Side-chain swaps in a nanobody against a DUF1652 protein

A single cysteine sat among the helical residues of the binding site on the target, a DUF1652 domain-containing protein from Pseudomonas fluorescens. The binder was a 120-residue nanobody, numbered here sequentially rather than by an antibody scheme. Every complex was modeled, and every binding outcome was a prediction drawn from those models, not a measurement.

Target sequence: MFLSALELRNIVESSFLPKRCQCTLSPDLLMTVKVYSDGETDQVDLLKTGIDAKSLNGCREINDLIATLRSDMQDRASIQTLHPDRQAL

Starting nanobody: QVQLQESGGGLVQAGGSLRLSCAASGSISGILMMGWYRQAPGKQRELVAAIFIMAFIAYANSVKGRFTISRDNAANTVYLQMNSLKPEDTAVYYCNVHKLLASGRTEEYWGQGTQVTVSS

The two are predicted to dock like this:
Amino acid sequence: MFLSALELRNIVESSFLPKRCQCTLSPDLLMTVKVYSDGETDQVDLLKTGIDAKSLNGCREINDLIATLRSDMQDRASIQTLHPDRQAL
Amino acid sequence: QVQLQESGGGLVQAGGSLRLSCAASGSISGILMMGWYRQAPGKQRELVAAIFIMAFIAYANSVKGRFTISRDNAANTVYLQMNSLKPEDTAVYYCNVHKLLASGRTEEYWGQGTQVTVSS
Repeated sequence: MFLSALELRNIVESSFLPKRCQCTLSPDLLMTVKVYSDGETDQVDLLKTGIDAKSLNGCREINDLIATLRSDMQDRASIQTLHPDRQAL
Repeated sequence: QVQLQESGGGLVQAGGSLRLSCAASGSISGILMMGWYRQAPGKQRELVAAIFIMAFIAYANSVKGRFTISRDNAANTVYLQMNSLKPEDTAVYYCNVHKLLASGRTEEYWGQGTQVTVSS
């Protein structure tokens, strides 16, 4: 694979700008993506764990992941907008 | 639905430079990535460079420091500046675009390819 773990993390994190995003990889190549709410808060718009980074071996797989994460975040934001008192995984 | 028009290939001496262009037209909203792949005879197609949403850039190790990808968002055009060309860079270069559909799925588009030949 031509992408390093750092490059993969940078692609994922930058796909959510201007929102802050933290992407981490475990030694077993399990990826966690955390996207924070706007503003000066530690509230989370999306937390997705258990992503198998070994399967991210091309641009198609990476772009499919980004599409899925953005869709999941939009679903959570819609729920939060209707019922803003709770946000969960 | 996305049309890709490539240009800029040709024959060049080793150490020379070329600039490839790929203009995207049609239904261009939702583009996640624009990039370049290349395929030499008898080899698998390989990624050369890609520019992702919000301008993150990835390069193949074999071209780092020699090739530069850039994008003109107003023209929906991606460029590949290729400097210090080597015979090993000889290949057909393909423009590639990934687009996010309204369904949440992705779709991939390819150009026709442009030949780059580097003579020793």

At the start, the binder's CDR2 lay along the target helix carrying E7, N10, I11, S14 and S15, while CDR1 and CDR3 met the helical stretch from C59 to A67. Each variant was compared with the parent sequence, meaning the best design up to that point.

F52→N, in CDR2, came out behind in the prediction. The phenylalanine had packed against target I11, whereas the asparagine variant could not be placed on the target with confidence. A small amide was probably a poor substitute for a ring beside that hydrophobic side chain.

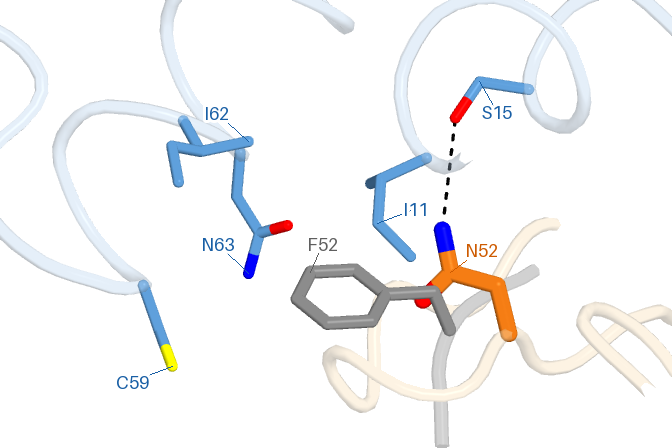
Binder swap F52→N, with the old side chain in gray, the new one in orange, and target I11, S15, C59, I62 and N63 in blue. Throughout, dashed lines are the polar contacts of just the one model drawn; the text counts only contacts that most of the models share.

L32→I, in CDR1, left predicted affinity about where it was. Both isomers rested against target N63, so moving the branch point seemed to matter little. The parent sequence kept its leucine.

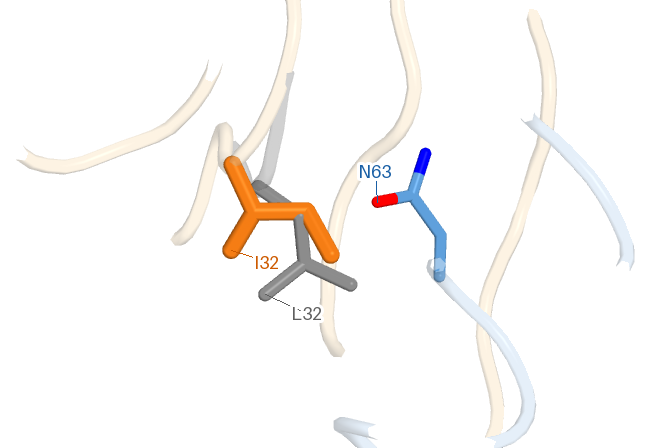
Binder swap L32→I beside target N63.

A58→L, in CDR2, was predicted to strengthen binding. Alanine had only grazed target F2 and L3, but leucine reached L3, E7 and I11, plausibly filling a largely nonpolar space. The gain came even though binder I53 lost contact with target S15 and binder K64 lost its salt bridge to target E7. L58 entered the parent sequence.

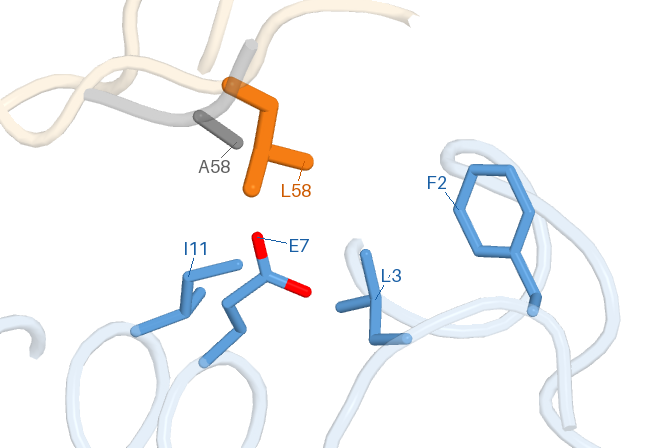
Binder swap A58→L among target F2, L3, E7 and I11.

For E108→P, in CDR3, the predicted effect was strongly negative. The glutamate had lain against target R60 and formed a salt bridge with it, and the variant had no reliable bound position. Proline both removes the charge and constrains the backbone, so either change could have been responsible.

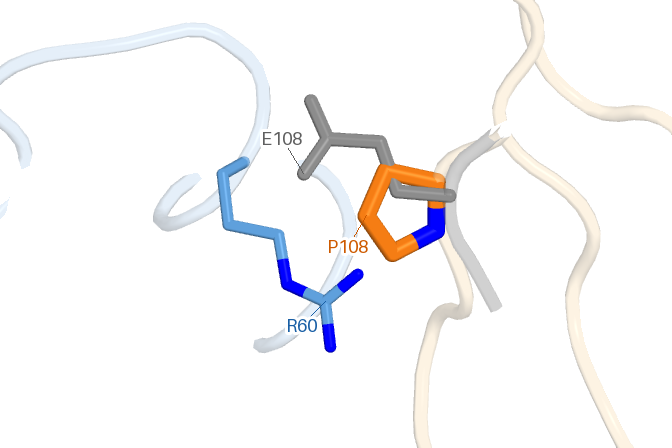
Binder swap E108→P near target R60, with the variant overlaid on the earlier design's pose.

L32→I, now in the L58 background, again came out level in the prediction. Isoleucine preserved the contact with target N63, and binder H98 picked up one with target C59, to no evident benefit. The swap was not kept.

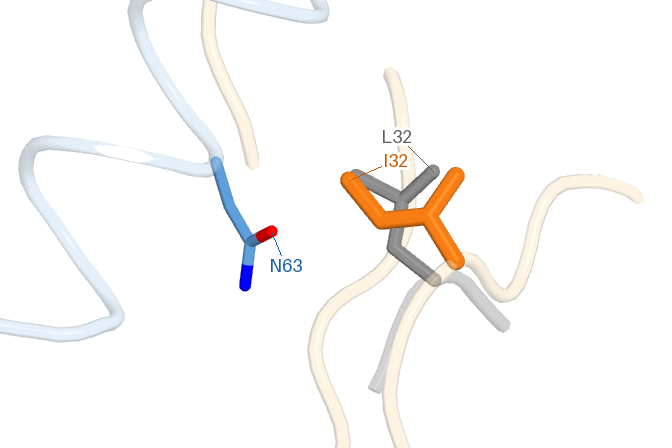
Binder swap L32→I next to target N63.

With L58→G, predicted affinity was far lower. Leucine had covered target L3, E7 and I11, and without a side chain there the model settled on no dependable arrangement. Lost hydrophobic contact was a likely cause, perhaps compounded by glycine's flexibility.

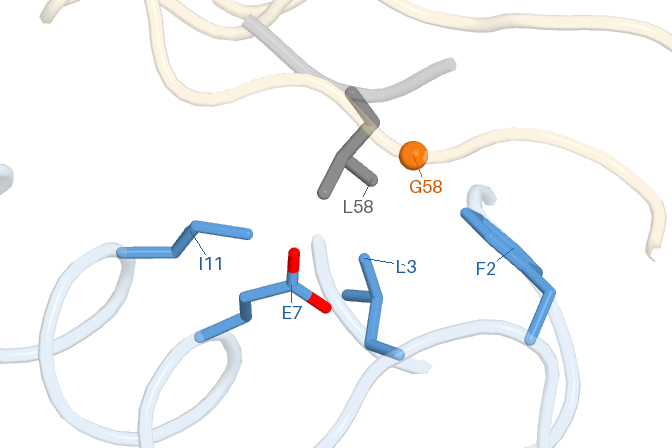
Binder swap L58→G facing target F2, L3, E7 and I11.

L32→Y came out far behind in the prediction. Where leucine had fitted against target N63, tyrosine left the placement of the nanobody uncertain. Since isoleucine had been tolerated, the bulky, polar-tipped ring may simply not have suited the space.

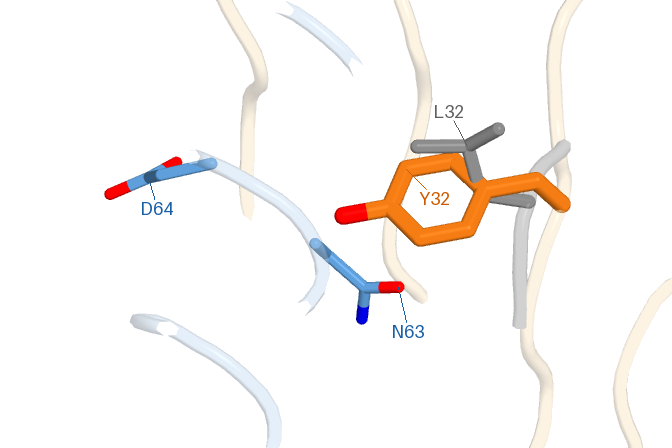
Binder swap L32→Y near target N63 and D64, with the variant overlaid on the earlier design's pose.

F52→G was predicted to weaken binding greatly. It removed the ring that had lain on target I11, and no convincing complex emerged. Together with the asparagine result, this suggested that the position needed nonpolar bulk.

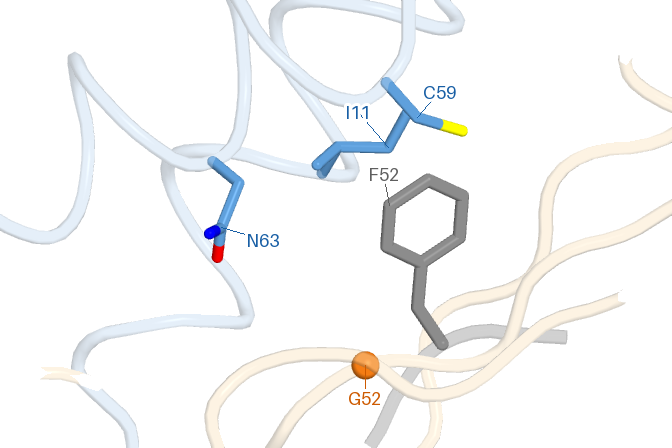
Binder swap F52→G near target I11, C59 and N63.

The predicted effect of E107→D, in CDR3, was neutral. Neither acid held a lasting contact with the target, so shortening the side chain had little to disturb. E107 stayed.

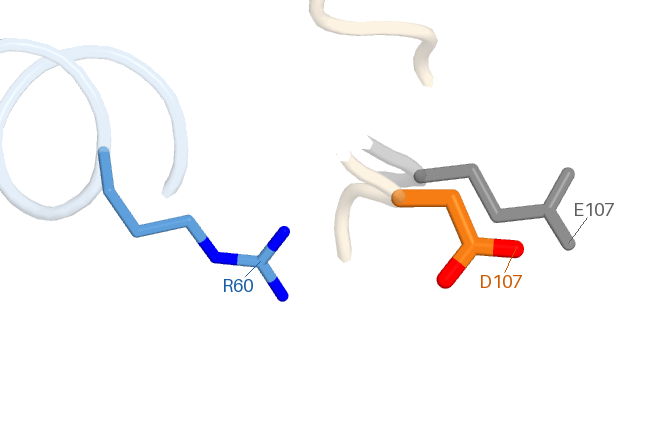
Binder swap E107→D, shown with target R60.

L58→I came out ahead in the prediction. Isoleucine packed only on target L3, whereas leucine had also reached E7 and I11, so the contacts did not explain the gain. One possibility was that a β-branched residue better suited the local backbone while still supplying a hydrophobic surface. I58 was carried forward.

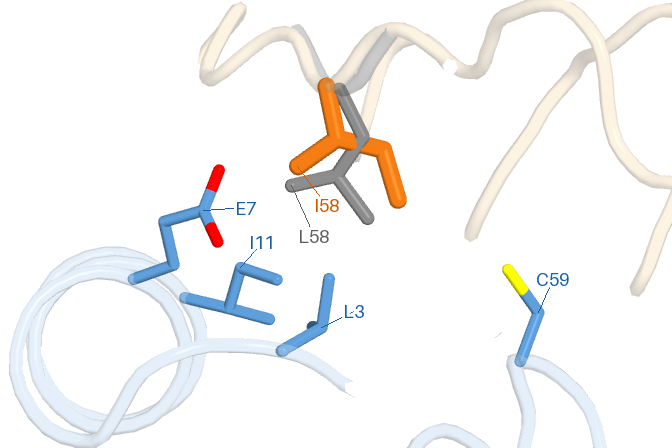
Binder swap L58→I among target L3, E7, I11 and C59.

F56→Y, in CDR2, made no appreciable difference to predicted affinity. Tyrosine kept the ring's contacts with target E7, N10 and I11 and added a hydrogen bond to N10. That bond may only have replaced ones the polar groups could make with water. The parent sequence retained F56.

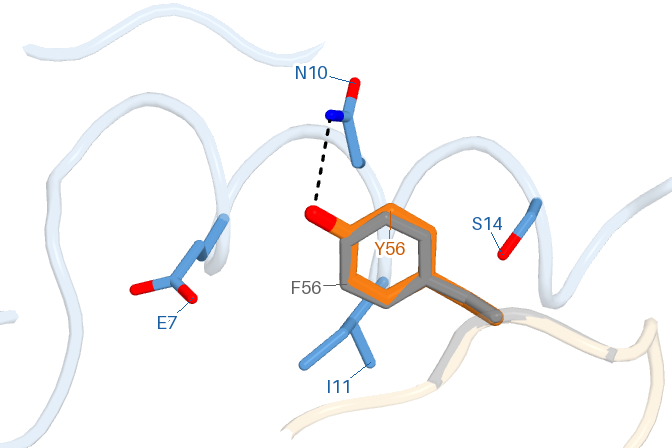
Binder swap F56→Y against target E7, N10, I11 and S14.

With L100→E, in CDR3, predicted affinity was much higher. Leucine had rested on target A67, while glutamate formed a salt bridge with target R70, and binder L32 gained contact with target I66. Pairing with the arginine was apparently worth more than covering a small alanine. E100 joined the parent sequence.

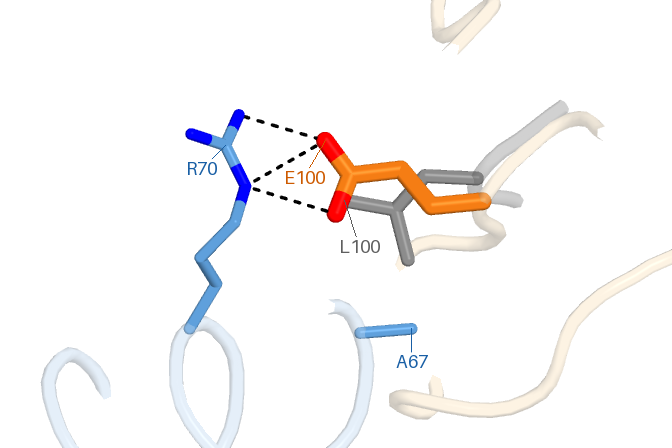
Binder swap L100→E near target A67 and R70.

F52→N, repeated on this parent sequence, had a strongly negative predicted effect. Once more the ring's contact with target I11 gave way to a complex that could not be modeled with confidence. The gains at binder positions 58 and 100 evidently did not make the phenylalanine dispensable.

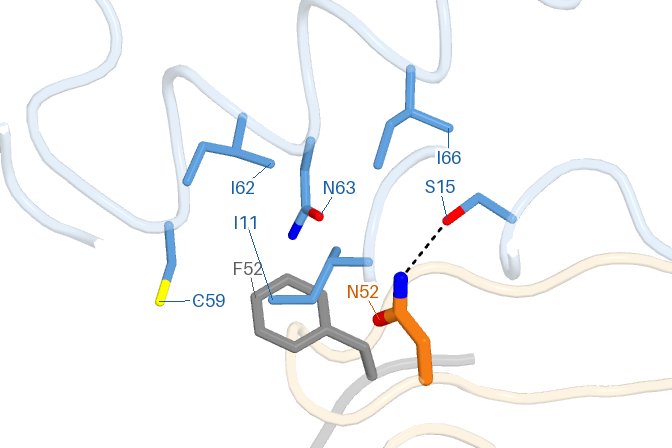
Binder swap F52→N amid target I11, S15, C59, I62, N63 and I66.

The predicted effect of M54→G, in CDR2, was positive. Methionine had packed on target S14 and L17, glycine merely brushed S14, and binder L32 lost its contact with target I66. These losses did not account for the result, though glycine might have let the loop turn more comfortably. G54 became part of the parent sequence.

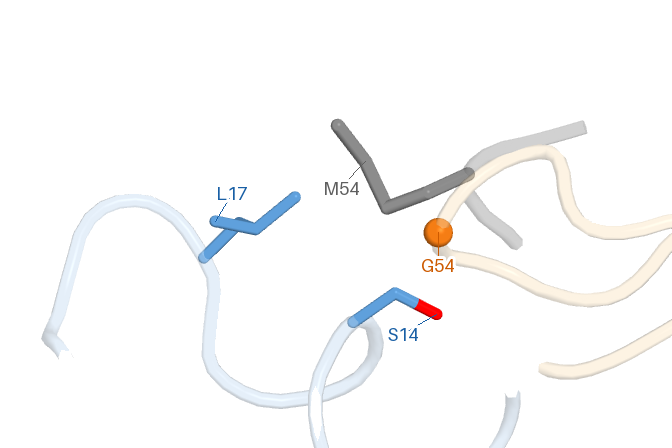
Binder swap M54→G beside target S14 and L17.

G104→R, in CDR3, finished about even in the prediction. Glycine had only skimmed target A67, T68 and S71, whereas arginine lay against T68 and S71 and formed salt bridges with target D72 and D75. The cost of ordering and desolvating a long side chain may have offset these pairings. It was not adopted.

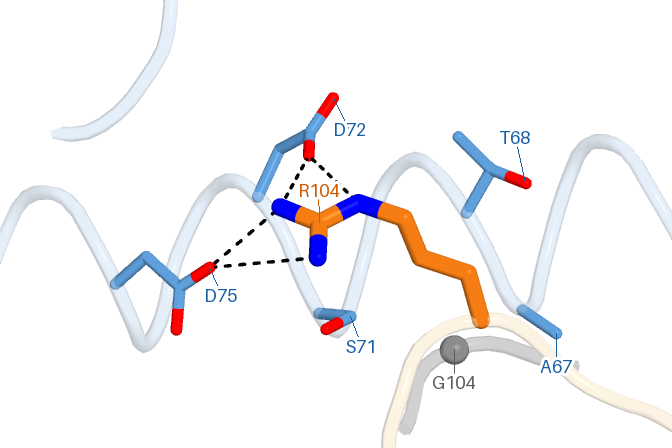
Binder swap G104→R with target A67, T68, S71, D72 and D75.

M33→W, in CDR1, was predicted to weaken binding sharply. Tryptophan touched target C59 and N63 just as methionine had, but the surrounding contacts shifted. Binder L32 now met target R70 and binder F52 met target I62 and N63, while binder I58 and E100 lost their packing on target L3 and R70, respectively. The rigid indole had probably nudged the nanobody out of its better fit.

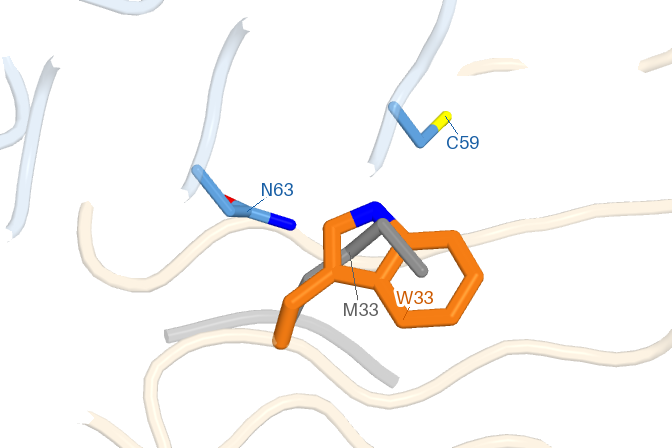
Binder swap M33→W against target C59 and N63.

For L32→K, predicted affinity was much lower. Leucine had packed on target N63 and A67, but lysine brought a positive charge close to target R70. New contacts from binder F52 to target C59 and N63, and from binder I53 to target R70, did not compensate. Repulsion and lost packing were the likely causes, consistent with a position that had accepted only leucine and isoleucine.

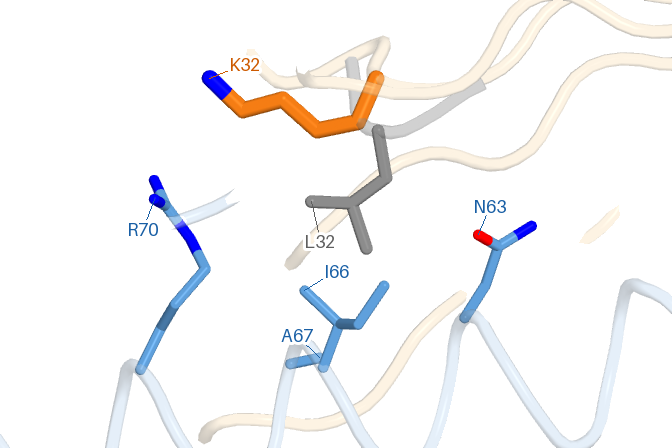
Binder swap L32→K near target N63, I66, A67 and R70.

G104→S left predicted binding essentially unchanged. In place of glycine's faint contacts, serine touched target T68 and hydrogen-bonded to target S71, while binder L47 and E100 lost their packing on target F2 and R70, respectively. As with arginine, extra polar contacts here seemed to bring no net gain, and G104 remained.

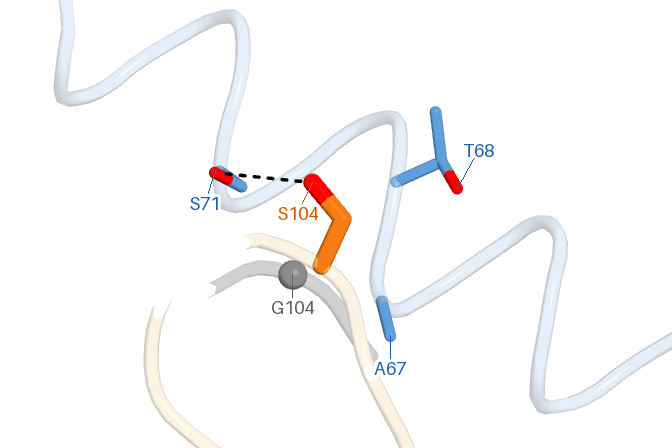
Binder swap G104→S beside target A67, T68 and S71.

The best design overall was M54→G/A58→I/L100→E. It came out far ahead of the starting nanobody in the prediction, with a confidently modeled interface.

Final nanobody: QVQLQESGGGLVQAGGSLRLSCAASGSISGILMMGWYRQAPGKQRELVAAIFIGAFIIYANSVKGRFTISRDNAANTVYLQMNSLKPEDTAVYYCNVHKELASGRTEEYWGQGTQVTVSS

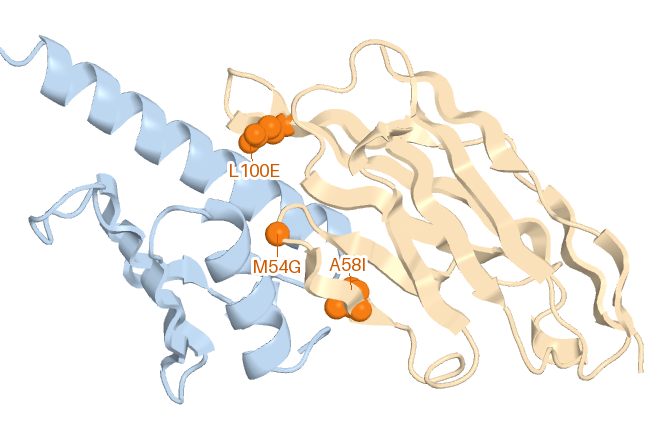
The whole final complex, with the target in pale blue, the binder in pale orange and the side chains that differ from the start as orange spheres.

The predictions favored hydrophobic cover for the target's N-terminal region. That meant phenylalanine at binder position 52 against target I11, either phenylalanine or tyrosine at 56 over target E7, N10 and I11, and a branched aliphatic residue at 58, preferably isoleucine, against target L3. Around target C59 and N63 they favored moderate nonpolar side chains, with leucine or isoleucine at binder position 32 and methionine at 33. Binder L47 on target F2 and C59, I53 on target S15, H98 on target R60 and N63, and T106 hydrogen-bonded to target D64 completed the interface, though none was varied.

The most useful charge in the predictions was glutamate at binder position 100, paired with target R70. Glutamate was also preferred to proline at binder 108, although its salt bridge to target R60 was not among the final contacts. Glycine was favored over methionine at binder 54, while the swaps at 104 and 107 made little difference. The predictions disfavored asparagine or glycine at binder 52, glycine at 58, large rings at 32 or 33, and a positive charge at 32 beside target R70. Additional contacts alone were no assurance of higher predicted affinity.